The target was a bacterial ferredoxin, a small iron-sulfur protein of the kind that carries electrons.

Target sequence: MAHIVCEPCFDCKYTDCVVVCPVDCFYEGAQMLFIHPDECIDCEACVPECPVEAIFHEDNVPDEWKEFTPLNAEESPKCPVITEKKTALEGESCSGKS

Its binding site consisted of loops and short helices, where acidic residues such as Glu39, Asp42 and Glu44 surrounded nonpolar ones such as Pro22, Val23 and Ile41. The starting binder had 71 residues and faced this surface with two helices rich in lysine and arginine.

Starting binder: QKLTKAQRKIVKARRKRVRDAILKRYAALGGLTKKEILRLAAPELRQATWAVINAVLKATGQKPKKHKKNR

The two are predicted to dock like this:
């Protein structure tokens, strides 16, 4: 089991969370971050660091976002690891801007 | 450096026990939601996680990891 980056991250990419990950299991997609579920140790340190509250334990992912569980697993191996905070994307669809 | 599958399993099990003890102490203060408990406990939880990771690395002859945010 792992933590999952869900829809509120999409188009925002606030990267505050990656700094606190002790196993560096965040991966950078074009519009959102992904957690690699086989690398995650469920330490939950990242959860309070996300400004848009996008990160959930797999068992607590809201029903409307259940598709993000397989998405994190599928996309994280395709993306580069991110270990340092970057300027947020804050794109047009970013919910954190409102 | 990534943890091996075996190391990750040990880390997850040991961290869960320490986490449960820490959160129980914060919950005993009373009047707190789960969100509030996790927020208050976060610094202690992070320190405990690093301690578990480093204990497991030491047991296997590896050097400890340094975390970037805590001093």
């Amino acid at each position: 089991m792992a933590h999952i980056v869900c829809e509120p991250c999409f188009d925002c990419k606030y990267t505050d969370c990656v700094v606190v990950c002790p196993v560096d299991c965040f991966y950078e997609g074009a519009q959102m971050l992904f957690i690699h579920p086989d690398e995650c140790i469920d330490c939950e340190a990242c959860v309070p660091e996300c400004p848009v509250e996008a990160i959930f334990h797999e068992d607590n992912v809201p029903d409307e976002w259940k598709e993000f569980t397989p998405l994190n697993a599928e996309e994280s191996p395709k993306c580069p690891v991110i270990t340092e905070k970057k300027t947020a994307l804050e794109g047009e669809s970013c919910s954190g801007k409102s | 450096q990534k943890l091996t599958k075996a190391q990750r399993k040990i880390v997850k099990a040991r961290r869960k026990r320490v986490r449960d003890a820490i959160l129980k102490r914060y919950a005993a203060l009373g009047g707190l939601t789960k969100k509030e408990i996790l927020r208050l406990a976060a610094p202690e939880l992070r320190q405990a996680t690093w301690a578990v990771i480093n204990a497991v690395l030491k047991a296997t002859g590896q050097k400890p990891k340094k975390h970037k945010k805590n001093r």

All structures and binding outcomes described here were predicted by computer, and none was measured. Each design was made from, and compared with, the best one so far, called the reference. Replacements always refer to binder residues, and their contact partners to target residues.

The first design changed threonine 49 to serine in the second helix, where the threonine rested against Cys43. The modelled interaction got weaker, and the binder could not be placed reliably. Serine lacks threonine's methyl group, which may have supplied a useful nonpolar contact.

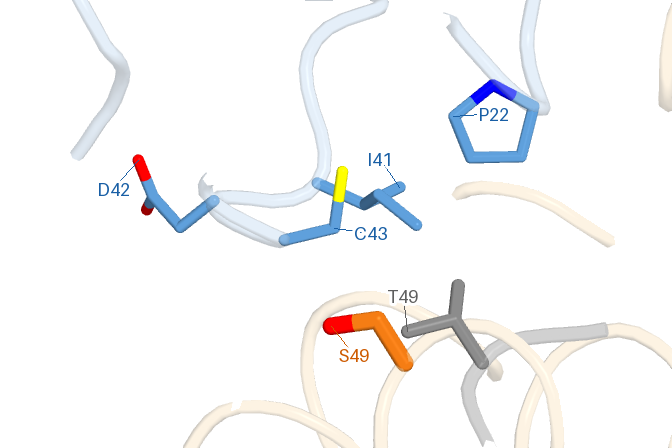
Threonine 49 to serine near Ile41 and Cys43, with the old side chain gray, the new one orange and target residues blue. These views use one predicted model apiece and draw its polar contacts as dashes; the text goes by what most predictions agree on, which may be fewer bonds.

Next came arginine 15 to tyrosine in the first helix. The arginine hydrogen-bonded to the backbone of Asp42 and Cys43 and formed a salt bridge with Glu44. Predicted binding stayed about level, so the reference was kept. In a different pose, the tyrosine lay against Val20, Cys21 and Pro22 and bonded to the Val20 backbone, perhaps making up for the lost contacts.

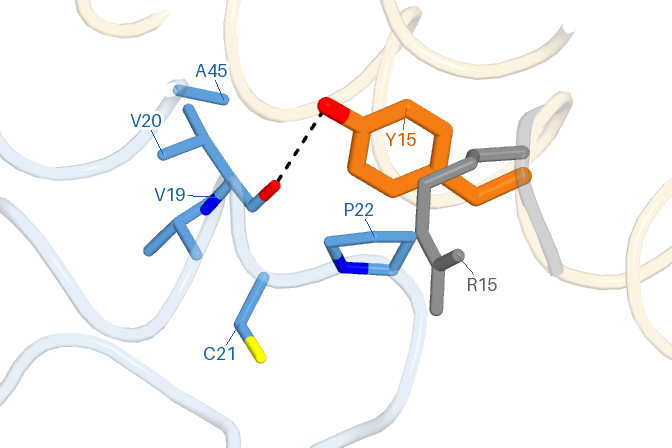
Arginine 15 to tyrosine by Val20, Cys21 and Pro22, with the old binder laid onto the new pose.

One design combined leucine 3 to isoleucine, arginine 8 to leucine and alanine 42 to isoleucine. Leu3, in the N-terminal loop, touched Val23. Arg8, in the first helix, bonded to the Asp38 backbone and lay along Glu39 and Ile41, while Ala42, in the second, had no steady partner. Together they were predicted to diminish binding, and no dependable pose emerged. Losing the arginine's hydrogen bond was one possible cause among several.

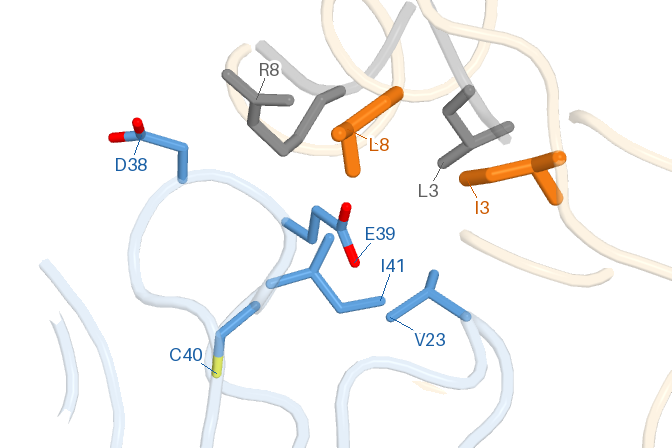
Arginine 8 to leucine and leucine 3 to isoleucine near Val23, Asp38 and Ile41.

Another grouped lysine 2 to arginine, arginine 15 to leucine and lysine 34 to tyrosine. Lys2 paired with Glu39, Arg15 engaged Asp42, Cys43 and Glu44, and Lys34 in the second helix made no lasting contact. The modelled interaction got stronger, and this became the reference. Arg2 kept the salt bridge and added hydrogen bonds to Tyr27 and the backbone of Val23 and Asp24. Leu15 covered Ile41 and Cys43, and Tyr34 bonded to Glu44. Any of these could have contributed.

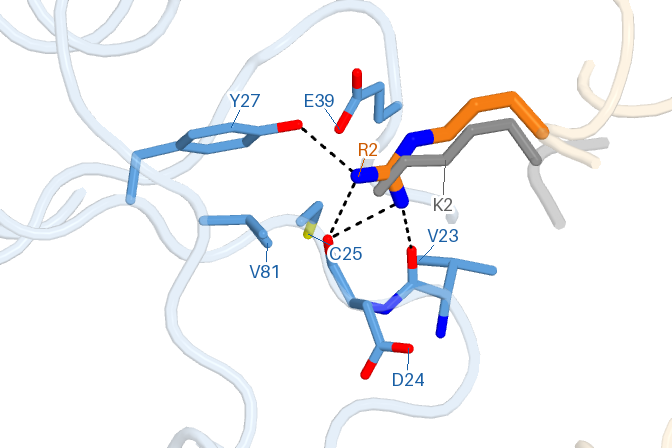
Lysine 2 to arginine among Val23, Asp24, Tyr27 and Glu39.

Alanine 42 to lysine altered a residue that still had no regular target contact. Predicted binding fell sharply, and the binder's placement became uncertain. A positive charge might seem suited to an acidic target, but the long side chain may not have fitted here.

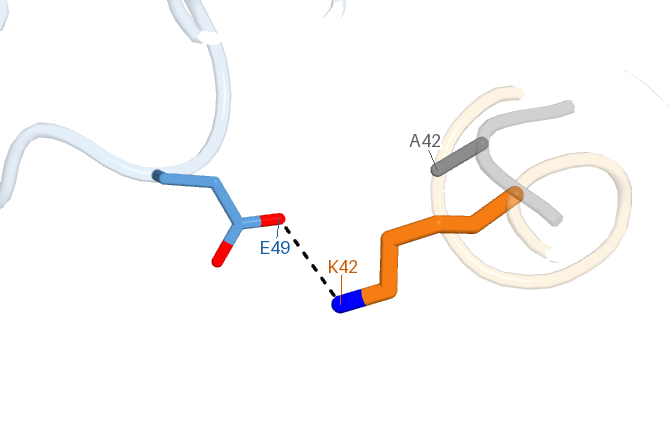
Alanine 42 to lysine, shown with the target's Glu49.

Three replacements in the second helix followed: tyrosine 34 to tryptophan, lysine 35 to serine and leucine 38 to phenylalanine. Tyr34 bonded to Glu44, Lys35 touched Glu53, and Leu38 sat against Glu44, Val47 and Pro48. The modelled interaction became much weaker, with no trustworthy pose. Larger rings may have crowded the interface, or serine may have been too short to reach it.

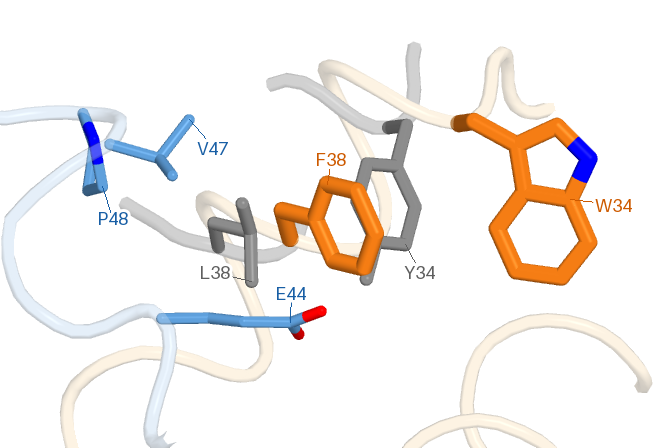
Leucine 38 to phenylalanine and tyrosine 34 to tryptophan near Glu44, Val47 and Pro48.

Arginine 8 to serine was tried with lysine 12 to arginine and tyrosine 34 to isoleucine. Arg8 contacted Asp38, Glu39 and Ile41, Lys12 formed a salt bridge with Asp42 and bonded to the Met1 backbone, and Tyr34 bonded to Glu44. The set was predicted to diminish binding. In a different pose, Ser8 bonded to Glu49, Arg12 touched Val19 and Ile34 found no stable partner, apparently a poor exchange for the earlier polar network.

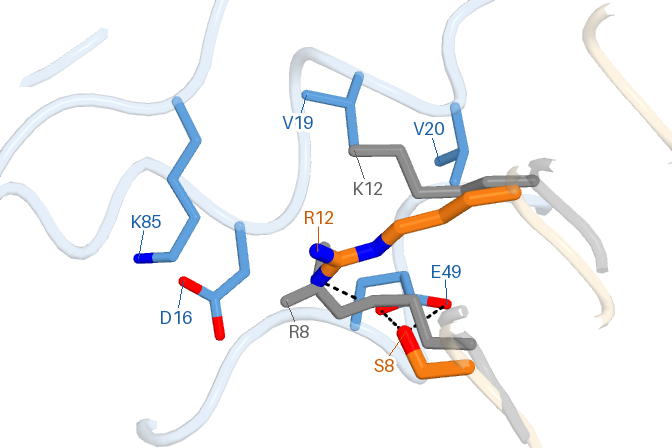
Lysine 12 to arginine and arginine 8 to serine by Val19 and Glu49, with the old binder laid onto the new pose.

The next design carried tyrosine 34 to histidine, isoleucine 53 to tyrosine and lysine 69 to tyrosine. Besides Tyr34's bond to Glu44, this involved Ile53 of the second helix, lying on Pro22 and Ile41, and Lys69 of the tail, which grazed Val19. A far weaker modelled interaction resulted, without a reliable pose. Tyrosine may have been too bulky for isoleucine's nonpolar niche, though that replacement was not tested alone.

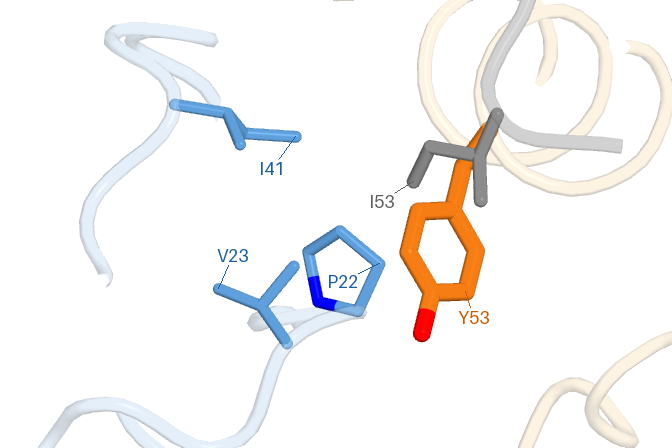
Isoleucine 53 to tyrosine beside Pro22, Val23 and Ile41.

Lysine 35 to leucine replaced a side chain that leaned on Glu53. It was predicted to boost binding and was carried forward. The pose shifted, and Leu35 lay against Asp38 and Glu39. Leucine cannot pair with their charges, so the gain probably came from contact with their carbon atoms and from the binder's new seating.

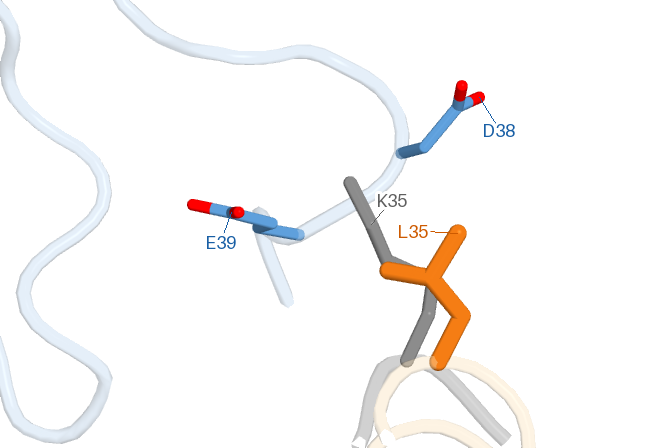
Lysine 35 to leucine by Asp38 and Glu39, with the old binder laid onto the new pose.

Glutamine 1 to isoleucine changed the N-terminal residue, which had no consistent partner. The modelled interaction weakened. In a shifted pose, the backbone of Ile1 bonded to Pro22 and Asp24, and Leu3 touched Val23. These added contacts did not explain the loss.

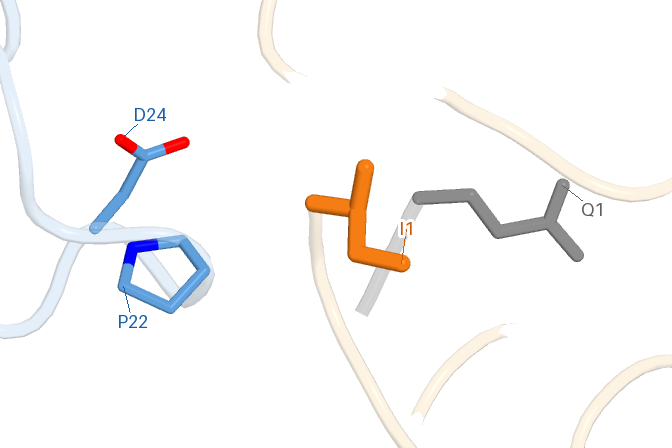
Glutamine 1 to isoleucine near Pro22 and Asp24, with the old binder laid onto the new pose.

Lysine 16 to arginine concerned a first-helix residue that did not regularly reach the target. Predicted binding hardly moved, and the replacement was not kept. The pose shifted, Arg16 formed a salt bridge with Asp24, and the binder's Arg46 touched Asp42. Exposed salt bridges often add little, because water competes for both charges.

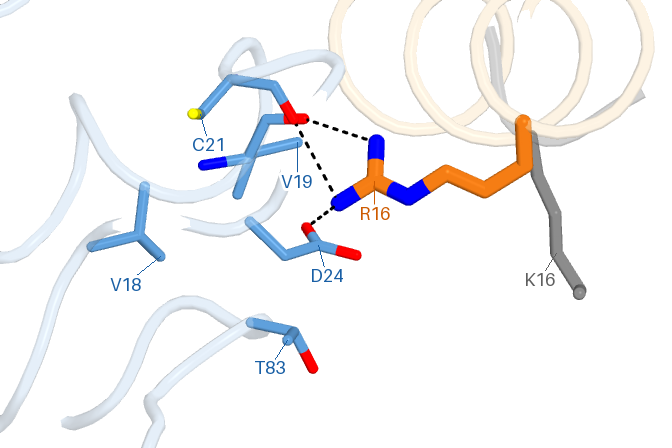
Lysine 16 to arginine near Val19, Cys21 and Asp24.

Alanine 42 to isoleucine was then tested alone, with the alanine now resting on Ile41. The replacement was predicted to diminish binding. Isoleucine touched the same residue and gained no other, suggesting little room for extra bulk.

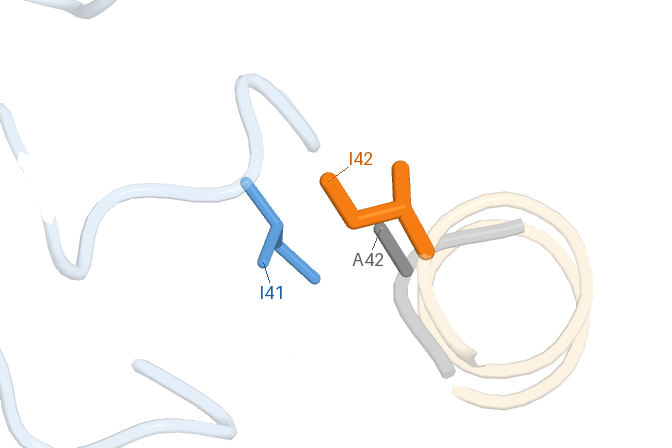
Alanine 42 to isoleucine opposite the target's Ile41.

Alanine 42 to valine put a smaller branched side chain at the same contact with Ile41. The modelled interaction again got weaker. Val42 still met Ile41, but the pose shifted and the binder's Lys68 reached Glu44. Even valine seemed too large, and its branching also suits a helix less well than alanine does.

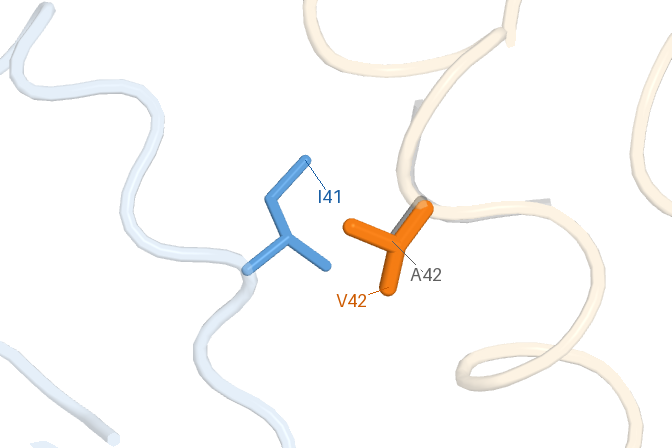
Alanine 42 to valine opposite the target's Ile41.

Arginine 2 to leucine replaced a residue that by now formed a salt bridge with Asp16 and lay against Glu49 and Pro51. The modelled interaction grew stronger, making this the reference. With a shift in pose, Leu2 settled on Pro48 and its backbone bonded to Glu49, while the binder's Gln1 gained hydrogen bonds to Asp16 and the backbone of Pro48 and Glu49. A nonpolar contact with the proline ring probably helped seat the whole N-terminus.

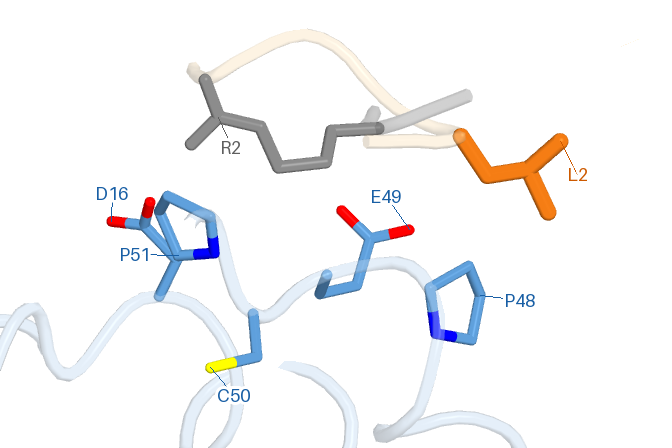
Arginine 2 to leucine near Asp16, Pro48, Glu49 and Pro51.

Leucine 35 to arginine placed a charge where leucine lay along Asp38 and Glu39. Predicted binding was essentially unchanged, and leucine stayed. Arg35 rested against Asp38 and formed a salt bridge with it, which may have offset the lost contact with Glu39.

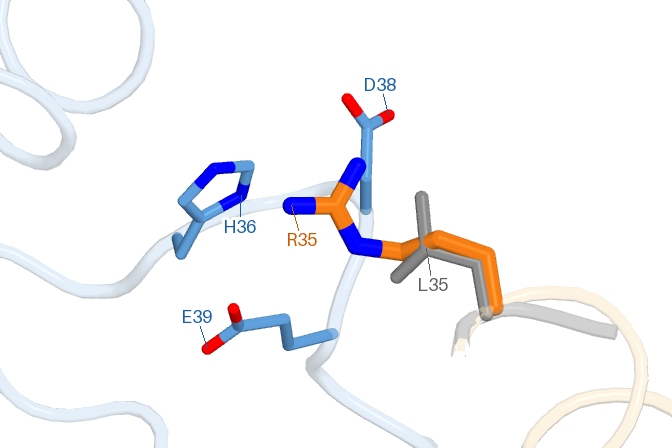
Leucine 35 to arginine beside Asp38 and Glu39.

Leucine 35 to lysine put the original residue back in place of that same Asp38 and Glu39 contact. This was predicted to diminish binding greatly. The pose was different, with Lys35 again at Glu53 and forming a salt bridge. Since arginine had been tolerated, charge alone was an unlikely cause, and lysine seemed instead to favor a poorer placement.

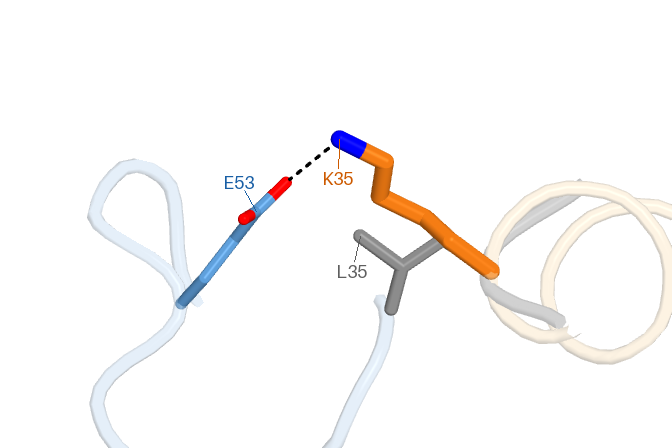
Leucine 35 to lysine by Glu53, with the old binder laid onto the new pose.

Lysine 24 to arginine was combined with leucine 35 to lysine and leucine 38 to tyrosine. Lys24, in the first helix, had no steady partner, Leu35 touched Asp38 and Glu39, and Leu38 touched Val23 and Glu39. The modelled interaction got much weaker. In a shifted pose, Arg24 remained unengaged, Lys35 paired with Glu53, and Tyr38 bonded to Glu44 while lying on Val47 and Pro48. Given its effect alone, Lys35 could have accounted for the loss.

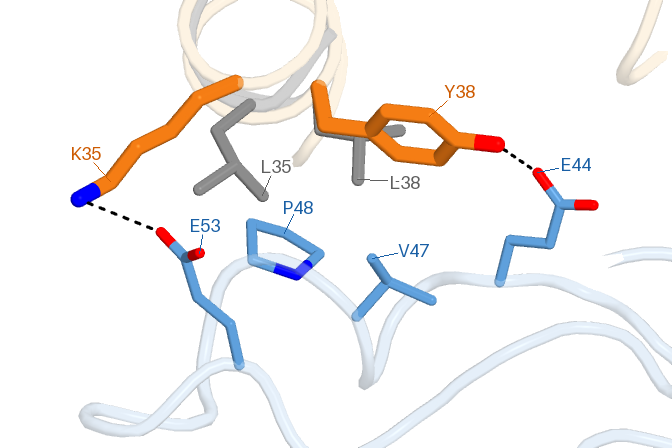
Leucine 38 to tyrosine and leucine 35 to lysine near Glu44, Pro48 and Glu53, with the old binder laid onto the new pose.

Leucine 15 to methionine exchanged one nonpolar residue for another at a contact with Val20. It was predicted to boost binding and was adopted. Met15 lay on Pro22 instead, its longer, flexible side chain presumably fitting the ring well.

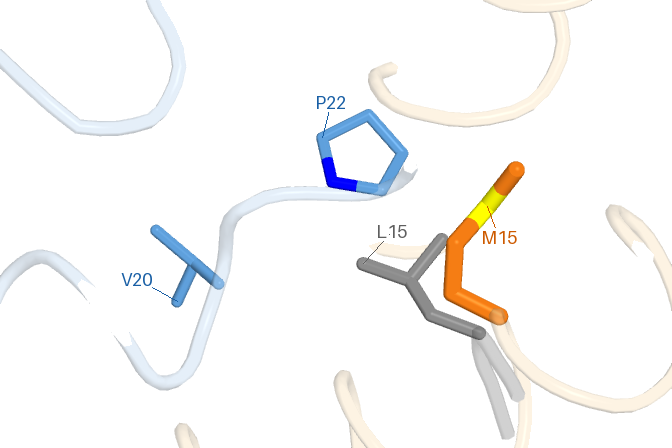
Leucine 15 to methionine by Val20 and Pro22.

A further design joined leucine 2 to arginine, alanine 42 to lysine and tryptophan 50 to tyrosine. Leu2 engaged Pro48 and Glu49, Ala42 touched Ile41, and Trp50, in the second helix, bonded to the Cys43 backbone and covered Ala45. Predicted binding dropped steeply. Arg2 only brushed its neighbors, Lys42 stayed on Ile41 and Tyr50 had no steady contact. The binder's Gln1 also lost its bond to Asp16, and its Arg39 a bond to the Cys40 backbone. Arg2 and Lys42 had each compared poorly before, so the tyrosine's share was unclear.

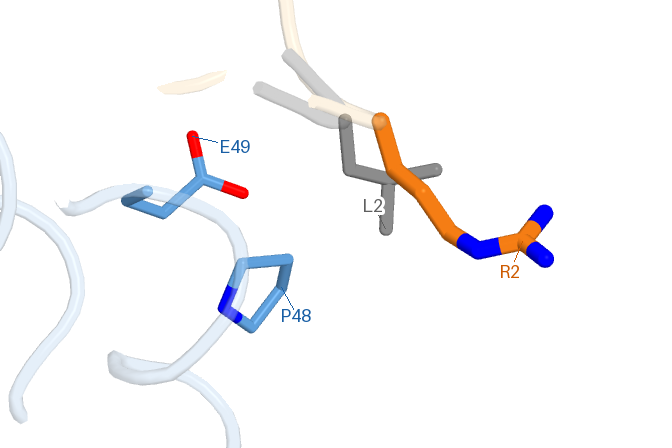
Leucine 2 to arginine near Pro48 and Glu49.

The best design overall was the reference that introduced Met15. It differed from the start by Leu2, Met15, Tyr34 and Leu35, and its modelled interaction was far stronger, with a confidently predicted interface.

Final binder: QLLTKAQRKIVKARMKRVRDAILKRYAALGGLTYLEILRLAAPELRQATWAVINAVLKATGQKPKKHKKNR

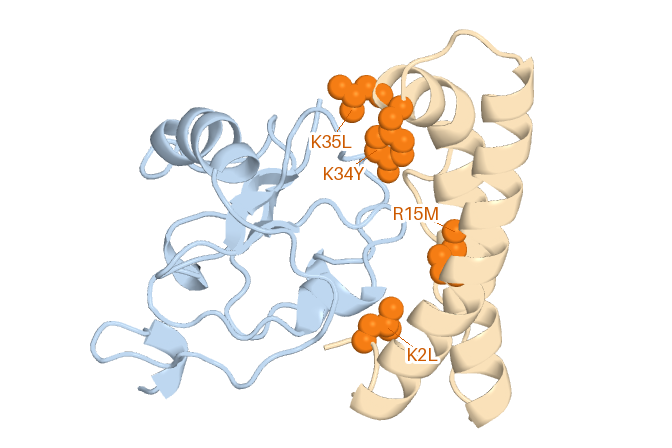
The final complex, with the target pale blue, the binder pale orange and side chains that differ from the start as orange spheres.

The predictions favored nonpolar side chains at selected spots on this acidic target: leucine at binder position 2 on Pro48, methionine at 15 on Pro22, and leucine at 35 along Asp38 and Glu39, where arginine did about as well. They also favored glutamine at 1, bonding to Asp16, and a small alanine at 42 facing Ile41. Tyr34 arrived in a group and had no steady contact in the final model, so its value remained uncertain.

Retained binder residues carried the rest of the modelled interface, though their roles were not tested singly in this pose. Arg8 formed salt bridges with Asp16 and Glu49, and Arg19 with Asp24. Arg39, Arg46 and Trp50 bonded to the target backbone between Asp38 and Cys43, while Leu38 covered Val23 and Leu45 covered Ile41. The predictions argued against larger residues at 42, lysine at 35, isoleucine at 1 and, in the starting pose, serine at 49. An added salt bridge did not by itself boost predicted binding.